# Minibinder mutants against prohead protease

The target was prohead protease.

Target sequence: MDKKKYLLKVLNSKEIIDMLPDKRVYFLHAVNPDKKLYLEYEIVNEYGVEYSEGNEDYTTYIVQLDIFSTGDYTELENTVKRIMIHNGFNRDMAADLYEKETGLYHCAMRFNISLPMD

Starting binder: MLRVKLDLDVNGKIFPATAYRKGDRARIEPSDDTLEADFIVPKVLAILFVPIFRNATKKNIGKKYRYYLPREGFNVIVQILEAKEVPDN

Co-folded model of the target and the binder:
């Protein structure tokens, strides 16, 4: 199963895309996004992957979503959380940050999903 | 609400930070006014907030946890200096 393709399919949900001025999500790093509101996604491989010892039947993928906005991102965050959970992702945590250099509010969201190996 | 005070040793340079947690949500206080801290601290904490709060207990105060952020090229040592329940605001 292509985990990145599945994640992108979920993030391309009409409800999410309609909220974004650019009408797209960005992989890893957005190039010239509308700073009013945009979303970056990635699959993070940290701490090693939690999997069955000596058997790779299932792999746990750690997903990071980053929302950036000049204003309030709450509605997008809630919509993204709901859609991710509906599609089998588990919510770990979210963090609210402020990036002084760019003047952007930042919500870092962490999810995980366990998927069978091909 | 849990308040965590910590030092981030990023490639040998120390950046202090404070973060708060309530439930599954964290809030990171802005970094100090140095240009480098304003750039580095949010990048590090946007990735490491989950393990930081998992380790934020009284028995782990003073312990050092080592991480590598390959995209940034950062070797990060996190040391939790305080983990204290404070009133909600």
């Amino acid at each position: 199963m292509d985990k990145k393709k599945y994640l992108l399919k979920v993030l391309n949900s009409k409800e999410i895309i309609d909220m974004l001025p650019d009408k797209r999500v960005y992989f890893l790093h957005a190039v010239n996004p509308d700073k009013k509101l945009y979303l970056e996604y990635e699959i993070v491989n940290e701490y090693g992957v939690e999997y069955s010892e000596g058997n790779e039947d299932y792999t746990t993928y750690i997903v990071q979503l980053d929302i950036f906005s000049t204003g309030d991102y709450t509605e997008l965050e809630n919509t993204v959380k709901r859609i991710m959970i509906h599609n089998g992702f588990n919510r770990d945590m979210a963090a609210d940050l402020y990036e002084k250099e760019t003047g952007l509010y930042h919500c870092a969201m962490r999810f995980n999903i366990s998927l069978p190996m091909d | 609400m849990l308040r965590v005070k910590l030092d981030l040793d990023v490639n040998g340079k120390i950046f202090p930070a404070t973060a708060y947690r309530k439930g599954d949500r964290a809030r990171i206080e802005p970094s100090d006014d140095t240009l480098e801290a304003d750039f580095i601290v949010p990048k590090v904490l946007a990735i490491l907030f989950v393990p930081i709060f998992r380790n934020a207990t009284k028995k782990n105060i003073g312990k050092k946890y080592r991480y590598y952020l390959p995209r940034e090229g950062f070797n990060v040592i996190v040391q939790i200096l305080e983990a204290k329940e404070v009133p909600d605001n």

All structures and binding effects were computed rather than measured, and the predictions may be mistaken.

## Leu45 to Pro and Phe53 to Leu

In the binder's first helix, Leu45 grazed target Leu97 and Phe53 rested on target Met93. The double mutant was predicted to grip the target far less tightly. No reliable bound arrangement emerged. Proline may have disrupted the helix, but the two changes could not be separated.

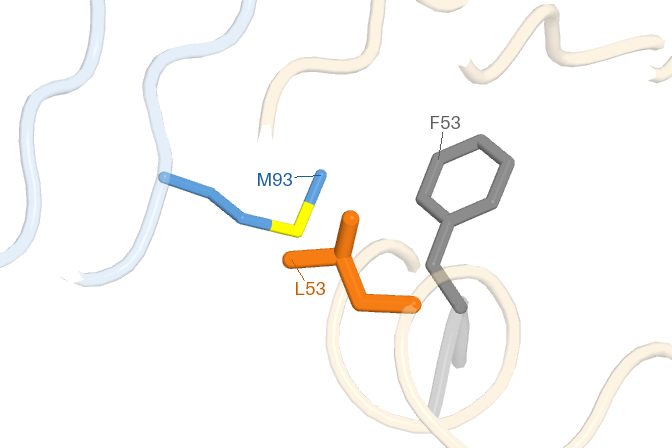
Phe53 to Leu overlaid on the earlier pose, with the old side chain gray, the new one orange and target Met93 blue. Dashes in these pictures mark polar contacts in a single prediction; some don't hold up in repeat predictions, and the text doesn't count them.

## Phe49 to His

Binder Phe49, on the same helix, lay against target Met93, Ala94, Ala95 and Ala108. For predicted binding, histidine was severely detrimental. The mutant could not be placed with confidence, suggesting that a smaller, polar ring suited this nonpolar patch poorly.

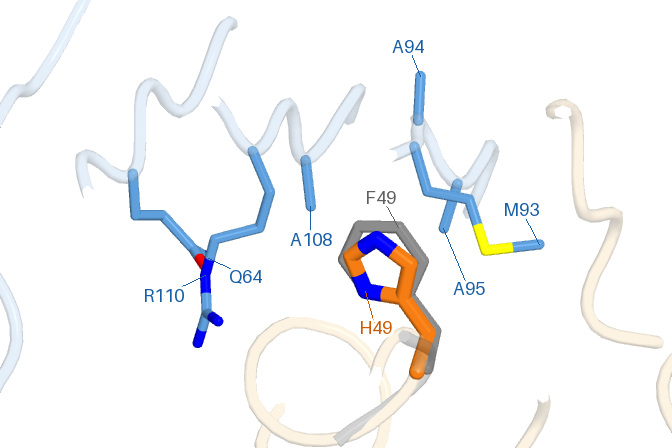
Phe49 to His, with target Met93, Ala94, Ala95 and Ala108.

## Phe53 to Asp

Binder Phe53 covered target Met93. With aspartate there, the complex was expected to form far less readily. Its geometry was uncertain, but replacing a ring with a charge probably removed useful hydrophobic contact.

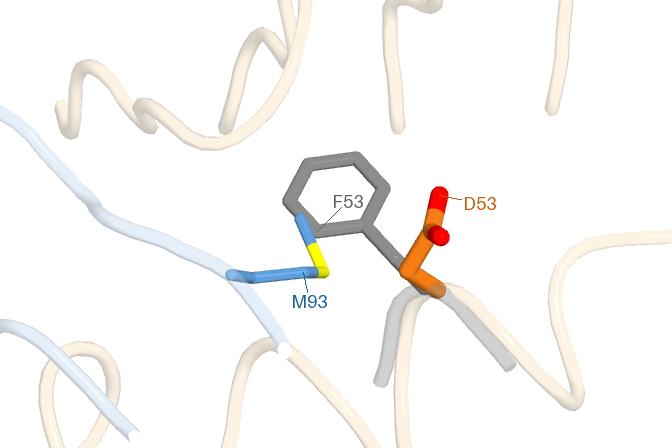
Phe53 to Asp overlaid on the earlier pose, beside target Met93.

## Phe49 to Asp

This change removed the binder's ring from target Met93 and the three nearby alanines. It was computed to be highly unfavorable for binding. No dependable complex was obtained; burying a carboxylate against nonpolar residues was probably too costly.

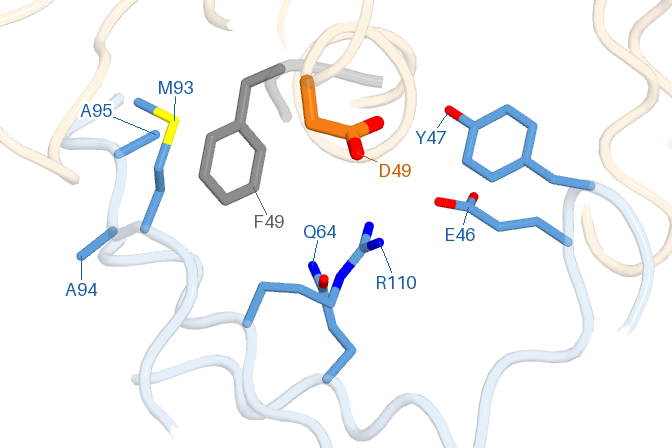
Phe49 to Asp overlaid on the earlier pose, near target Met93, Ala94, Ala95 and Arg110.

## Ile47 to Lys

Ile47, in the binder's helix, hydrogen-bonded through its backbone to target Arg110. With lysine in place, the binder was predicted to bind far better, and this mutant replaced the start as the working design.

Lys47 kept the backbone bond and added salt bridges to target Glu42 and Asp66. Binder Phe49 gained contact with target Arg110, while binder Pro51 and Tyr67 left target Tyr47. Charge pairing may have helped, as may exchanging a beta-branched residue for a flexible one better suited to a helix.

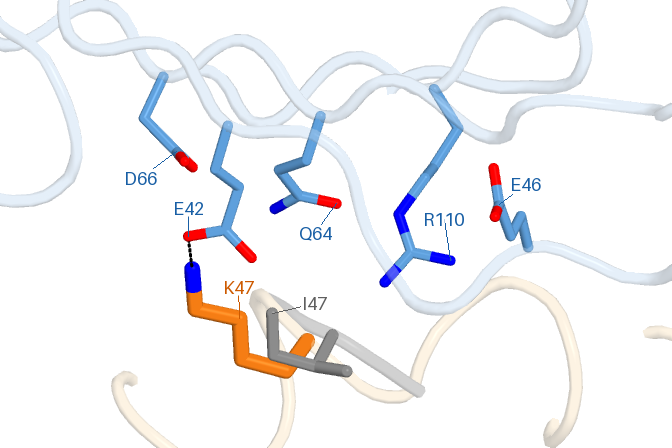
Ile47 to Lys, with target Glu42, Asp66 and Arg110.

## Ile28 to Thr and Asp32 to Asn

Ile28, on the binder's third strand, shared a backbone hydrogen bond with target Asp96 and touched target Leu97. Binder loop residue Asp32 brushed target Lys100. Together the changes produced weaker predicted binding.

Thr28 only skimmed its former partners, Asn32 made no lasting contact, and binder Ala46 lost target Leu97. The strand pairing may have loosened, though neither change was tested alone.

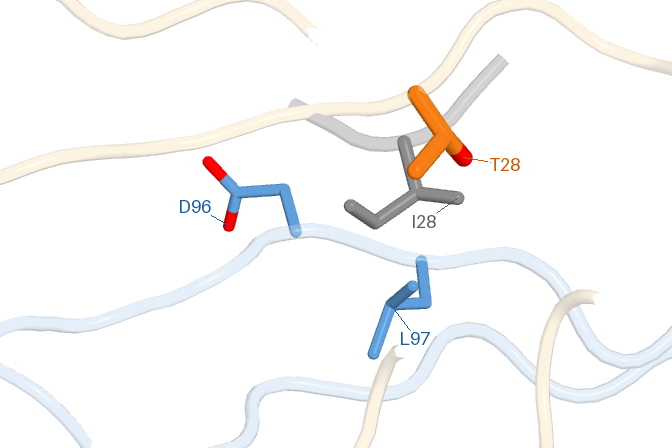
Ile28 to Thr, with target Asp96 and Leu97.

## Ala46 to Gln

Ala46, in the binder's helix, sat against target Leu97 and hydrogen-bonded through its backbone to target Gln64. The glutamine form was modelled as gripping less tightly than the working design.

Gln46 kept the bond but touched target His106 instead of Leu97, and binder Phe49 lost target Arg110. The longer side chain may have nudged the helix out of position.

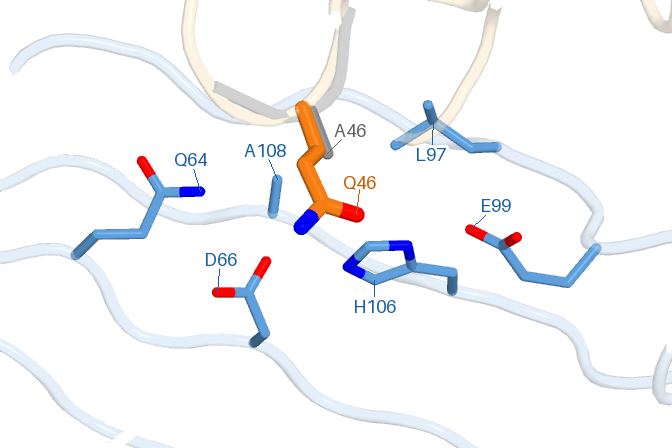
Ala46 to Gln, with target Gln64, Leu97 and His106.

## Asp24 to Asn and Ala26 to Leu

Binder loop residue Asp24 formed a salt bridge with target Arg91 and a backbone bond with target Ala94. Ala26, on the binder's third strand, paired with the backbone of target Ala94 and Asp96 and touched Ala95 between them. For computed binding, the combination was strongly detrimental.

The backbone bonds survived. Asn24 touched target Met93 but offered Arg91 only a hydrogen bond, and binder Ala46 lost target Leu97. The missing charge, crowding by leucine, or both could have been responsible.

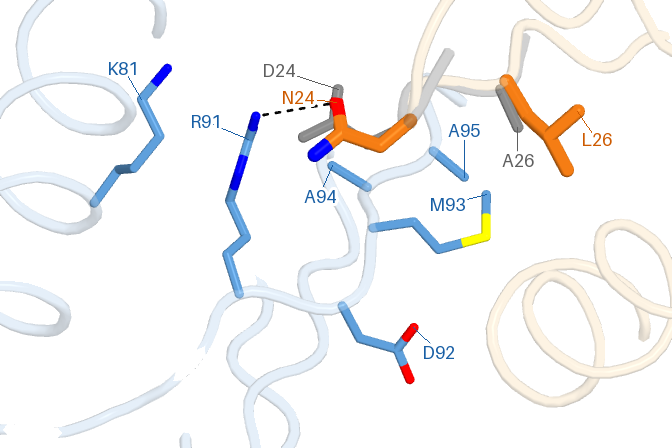
Asp24 to Asn and Ala26 to Leu, with target Arg91, Met93, Ala94 and Ala95.

## Phe39 to Arg and Pro42 to Lys

Early in the binder's helix, Phe39 leaned on target Glu101 and Pro42 on target Glu99. With both changes, the complex was expected to form more readily, and this mutant became the working design.

Arg39 formed a salt bridge with Glu101. Lys42 touched target Leu97 and Glu99 and hydrogen-bonded to the backbone of target Tyr98. Binder Leu35 and Asp38 gained interactions with target Lys100, although Asp38 also approached the similarly charged Glu99. Positive charges plausibly suited this acidic stretch, and removing proline may have steadied the helix, but neither change could be credited alone.

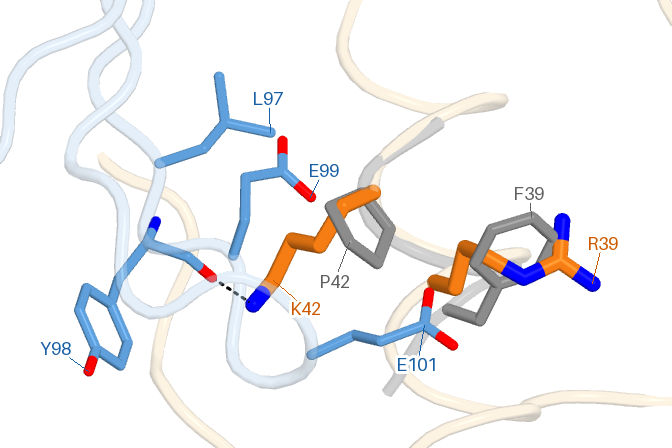
Phe39 to Arg and Pro42 to Lys, with target Leu97, Tyr98, Glu99 and Glu101.

## Phe49 to Tyr

Binder Phe49 now contacted target Met93, Ala94, Ala95, Ala108 and Arg110. Tyrosine was predicted to be roughly neutral for binding and was not kept.

Tyr49 retained all but the Arg110 contact and hydrogen-bonded to the backbone of Met93 and Ala108. The six-membered ring apparently preserved the fit, while the new bonds may only have repaid the cost of burying a hydroxyl.

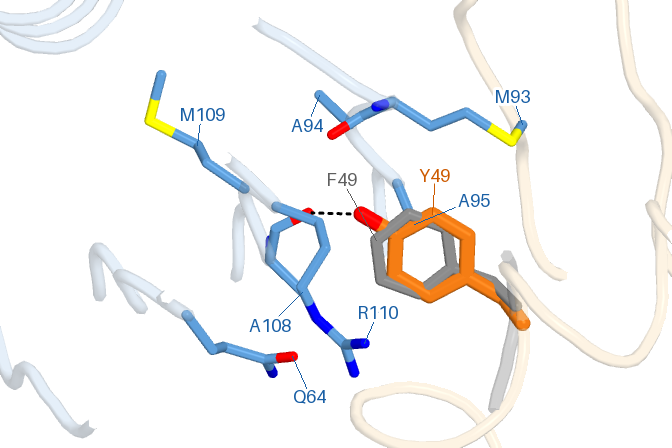
Phe49 to Tyr, with target Met93, Ala95, Ala108 and Arg110.

## Lys47 to Met

In the working design, Lys47 had a salt bridge to target Glu42 and a backbone bond to target Arg110. With methionine in place, modelled binding was about the same, so lysine stayed.

Met47 kept the backbone bond and touched target Gln64, while binder Phe49 lost Arg110. Since the salt bridge appeared dispensable, lysine's advantage over isoleucine probably owed much to its long, unbranched shape.

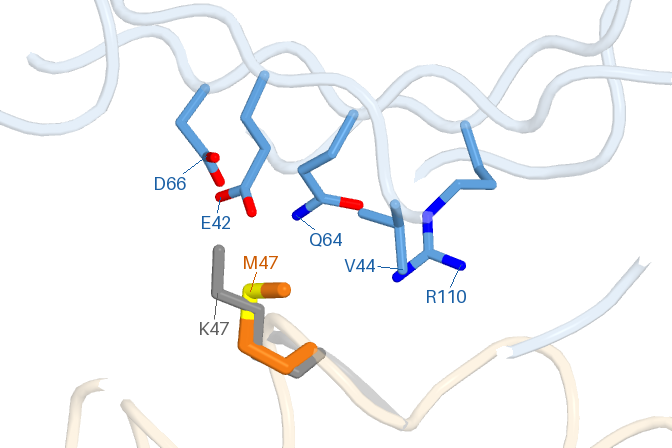
Lys47 to Met, with target Glu42, Gln64 and Arg110.

## Leu45 to Phe

Leu45, in the binder's helix, scarcely reached target Leu97. What phenylalanine produced was tighter predicted binding, and the change joined the working design.

Phe45 settled against target Ala95 and Leu97, and binder Lys42 against target Tyr98. Binder Ile28 lost its hold on target Asp96 and Leu97, but the larger ring seemingly covered enough nonpolar surface to outweigh that.

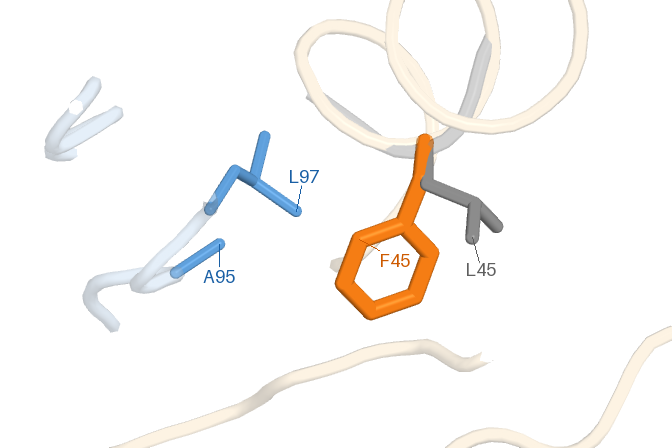
Leu45 to Phe, with target Ala95 and Leu97.

## Leu48 to Ser

Binder Leu48, also helical, had no persistent target contact. The serine form was predicted to grip about as tightly and was not adopted. Ser48 likewise found no partner, suggesting that this position contributed little to the interface.

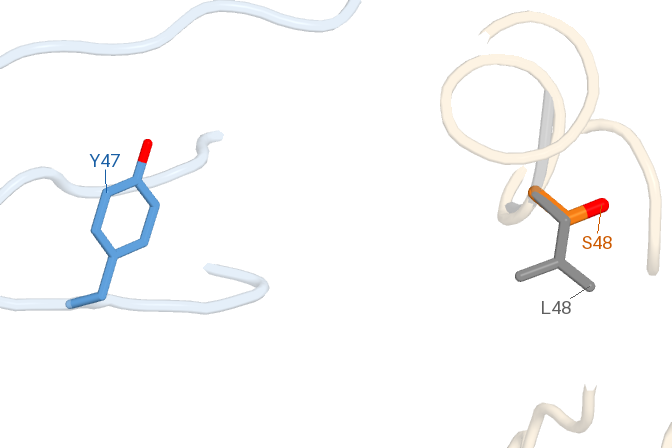
Leu48 to Ser, with target Tyr47.

## Ala46 to Trp

Binder Ala46 by now made only its backbone bond to target Gln64. For predicted binding, tryptophan was highly detrimental.

Trp46 kept the bond and reached target Phe68 and His106, but binder Leu35 lost target Lys100 and binder Phe45 lost target Leu97. As with glutamine, extra bulk seemed to win local contacts at the expense of others along the helix.

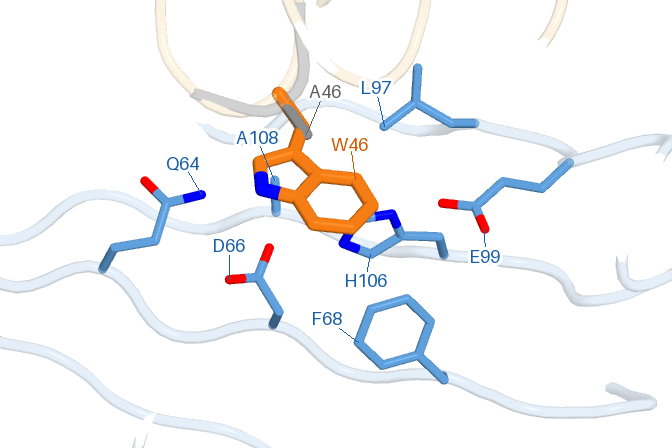
Ala46 to Trp, with target Gln64, Phe68, Leu97 and His106.

## Arg54 to Gly

Binder helix residue Arg54 had paired with target Asp92 at the start, but had no stable partner in the working design. With glycine, the complex was expected to form about as readily, and arginine was retained. Gly54 made no regular contact either, so there was probably little to lose.

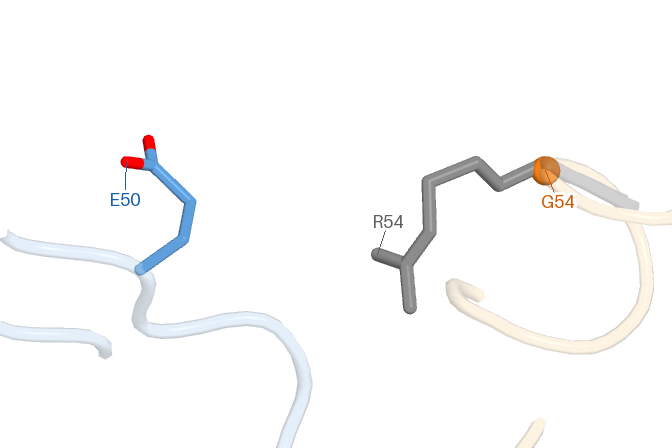
Arg54 to Gly, with target Glu50.

## Leu35 to Tyr

Leu35, near the beginning of the binder's helix, rested on target Lys100. Tyrosine was computed to be about neutral for binding and was not carried forward. Tyr35 touched both Lys100 and target Glu101; the contacts did not explain why the wider reach brought no gain.

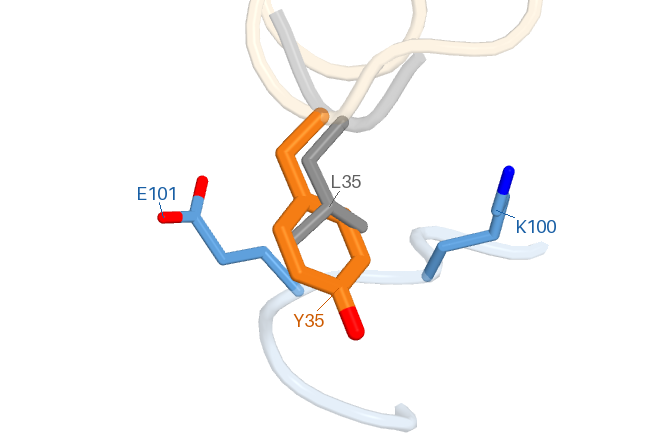
Leu35 to Tyr, with target Lys100 and Glu101.

## The final design and the target's preferences

The best design carried Phe39 to Arg, Pro42 to Lys, Leu45 to Phe and Ile47 to Lys. It was predicted to bind far better than the start, with a confidently modelled interface.

Final binder: MLRVKLDLDVNGKIFPATAYRKGDRARIEPSDDTLEADRIVKKVFAKLFVPIFRNATKKNIGKKYRYYLPREGFNVIVQILEAKEVPDN

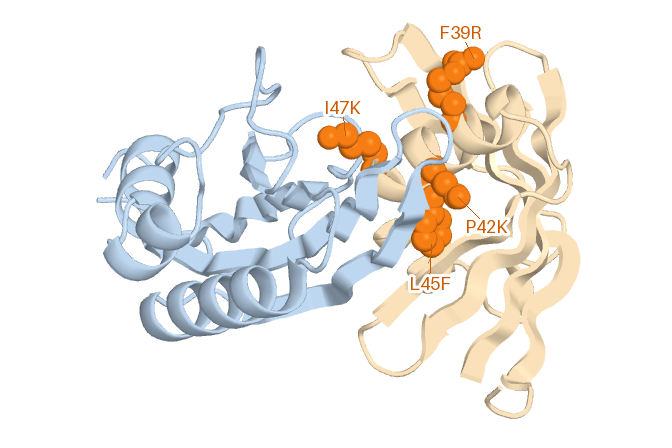
The final complex, with the target pale blue, the binder pale orange and side chains that differ from the start as orange spheres.

The predictions favored a helix presenting aromatic rings at binder positions 45, 49 and 53 to the target's nonpolar surface of Met93, Ala95, Leu97 and Ala108. Position 49 accepted phenylalanine or tyrosine, 46 did best as a small alanine, and 47 preferred a long, unbranched side chain. Basic residues at 39 and 42, tested only together, were favored near target Glu99 and Glu101. Alongside the helix, binder Asp24 and Ala26 paired with the target backbone, while salt bridges joined Asp24 to target Lys81 and Arg91, and binder Arg25 to target Glu77 and Asp96. Binder positions 35, 48 and 54 each tolerated the one change tried.

The predictions argued against histidine or aspartate at binder position 49, aspartate at 53, and bulk at 46. They also disfavored three pairs of binder changes whose individual effects remained unknown: Pro45 with Leu53, Thr28 with Asn32, and Asn24 with Leu26.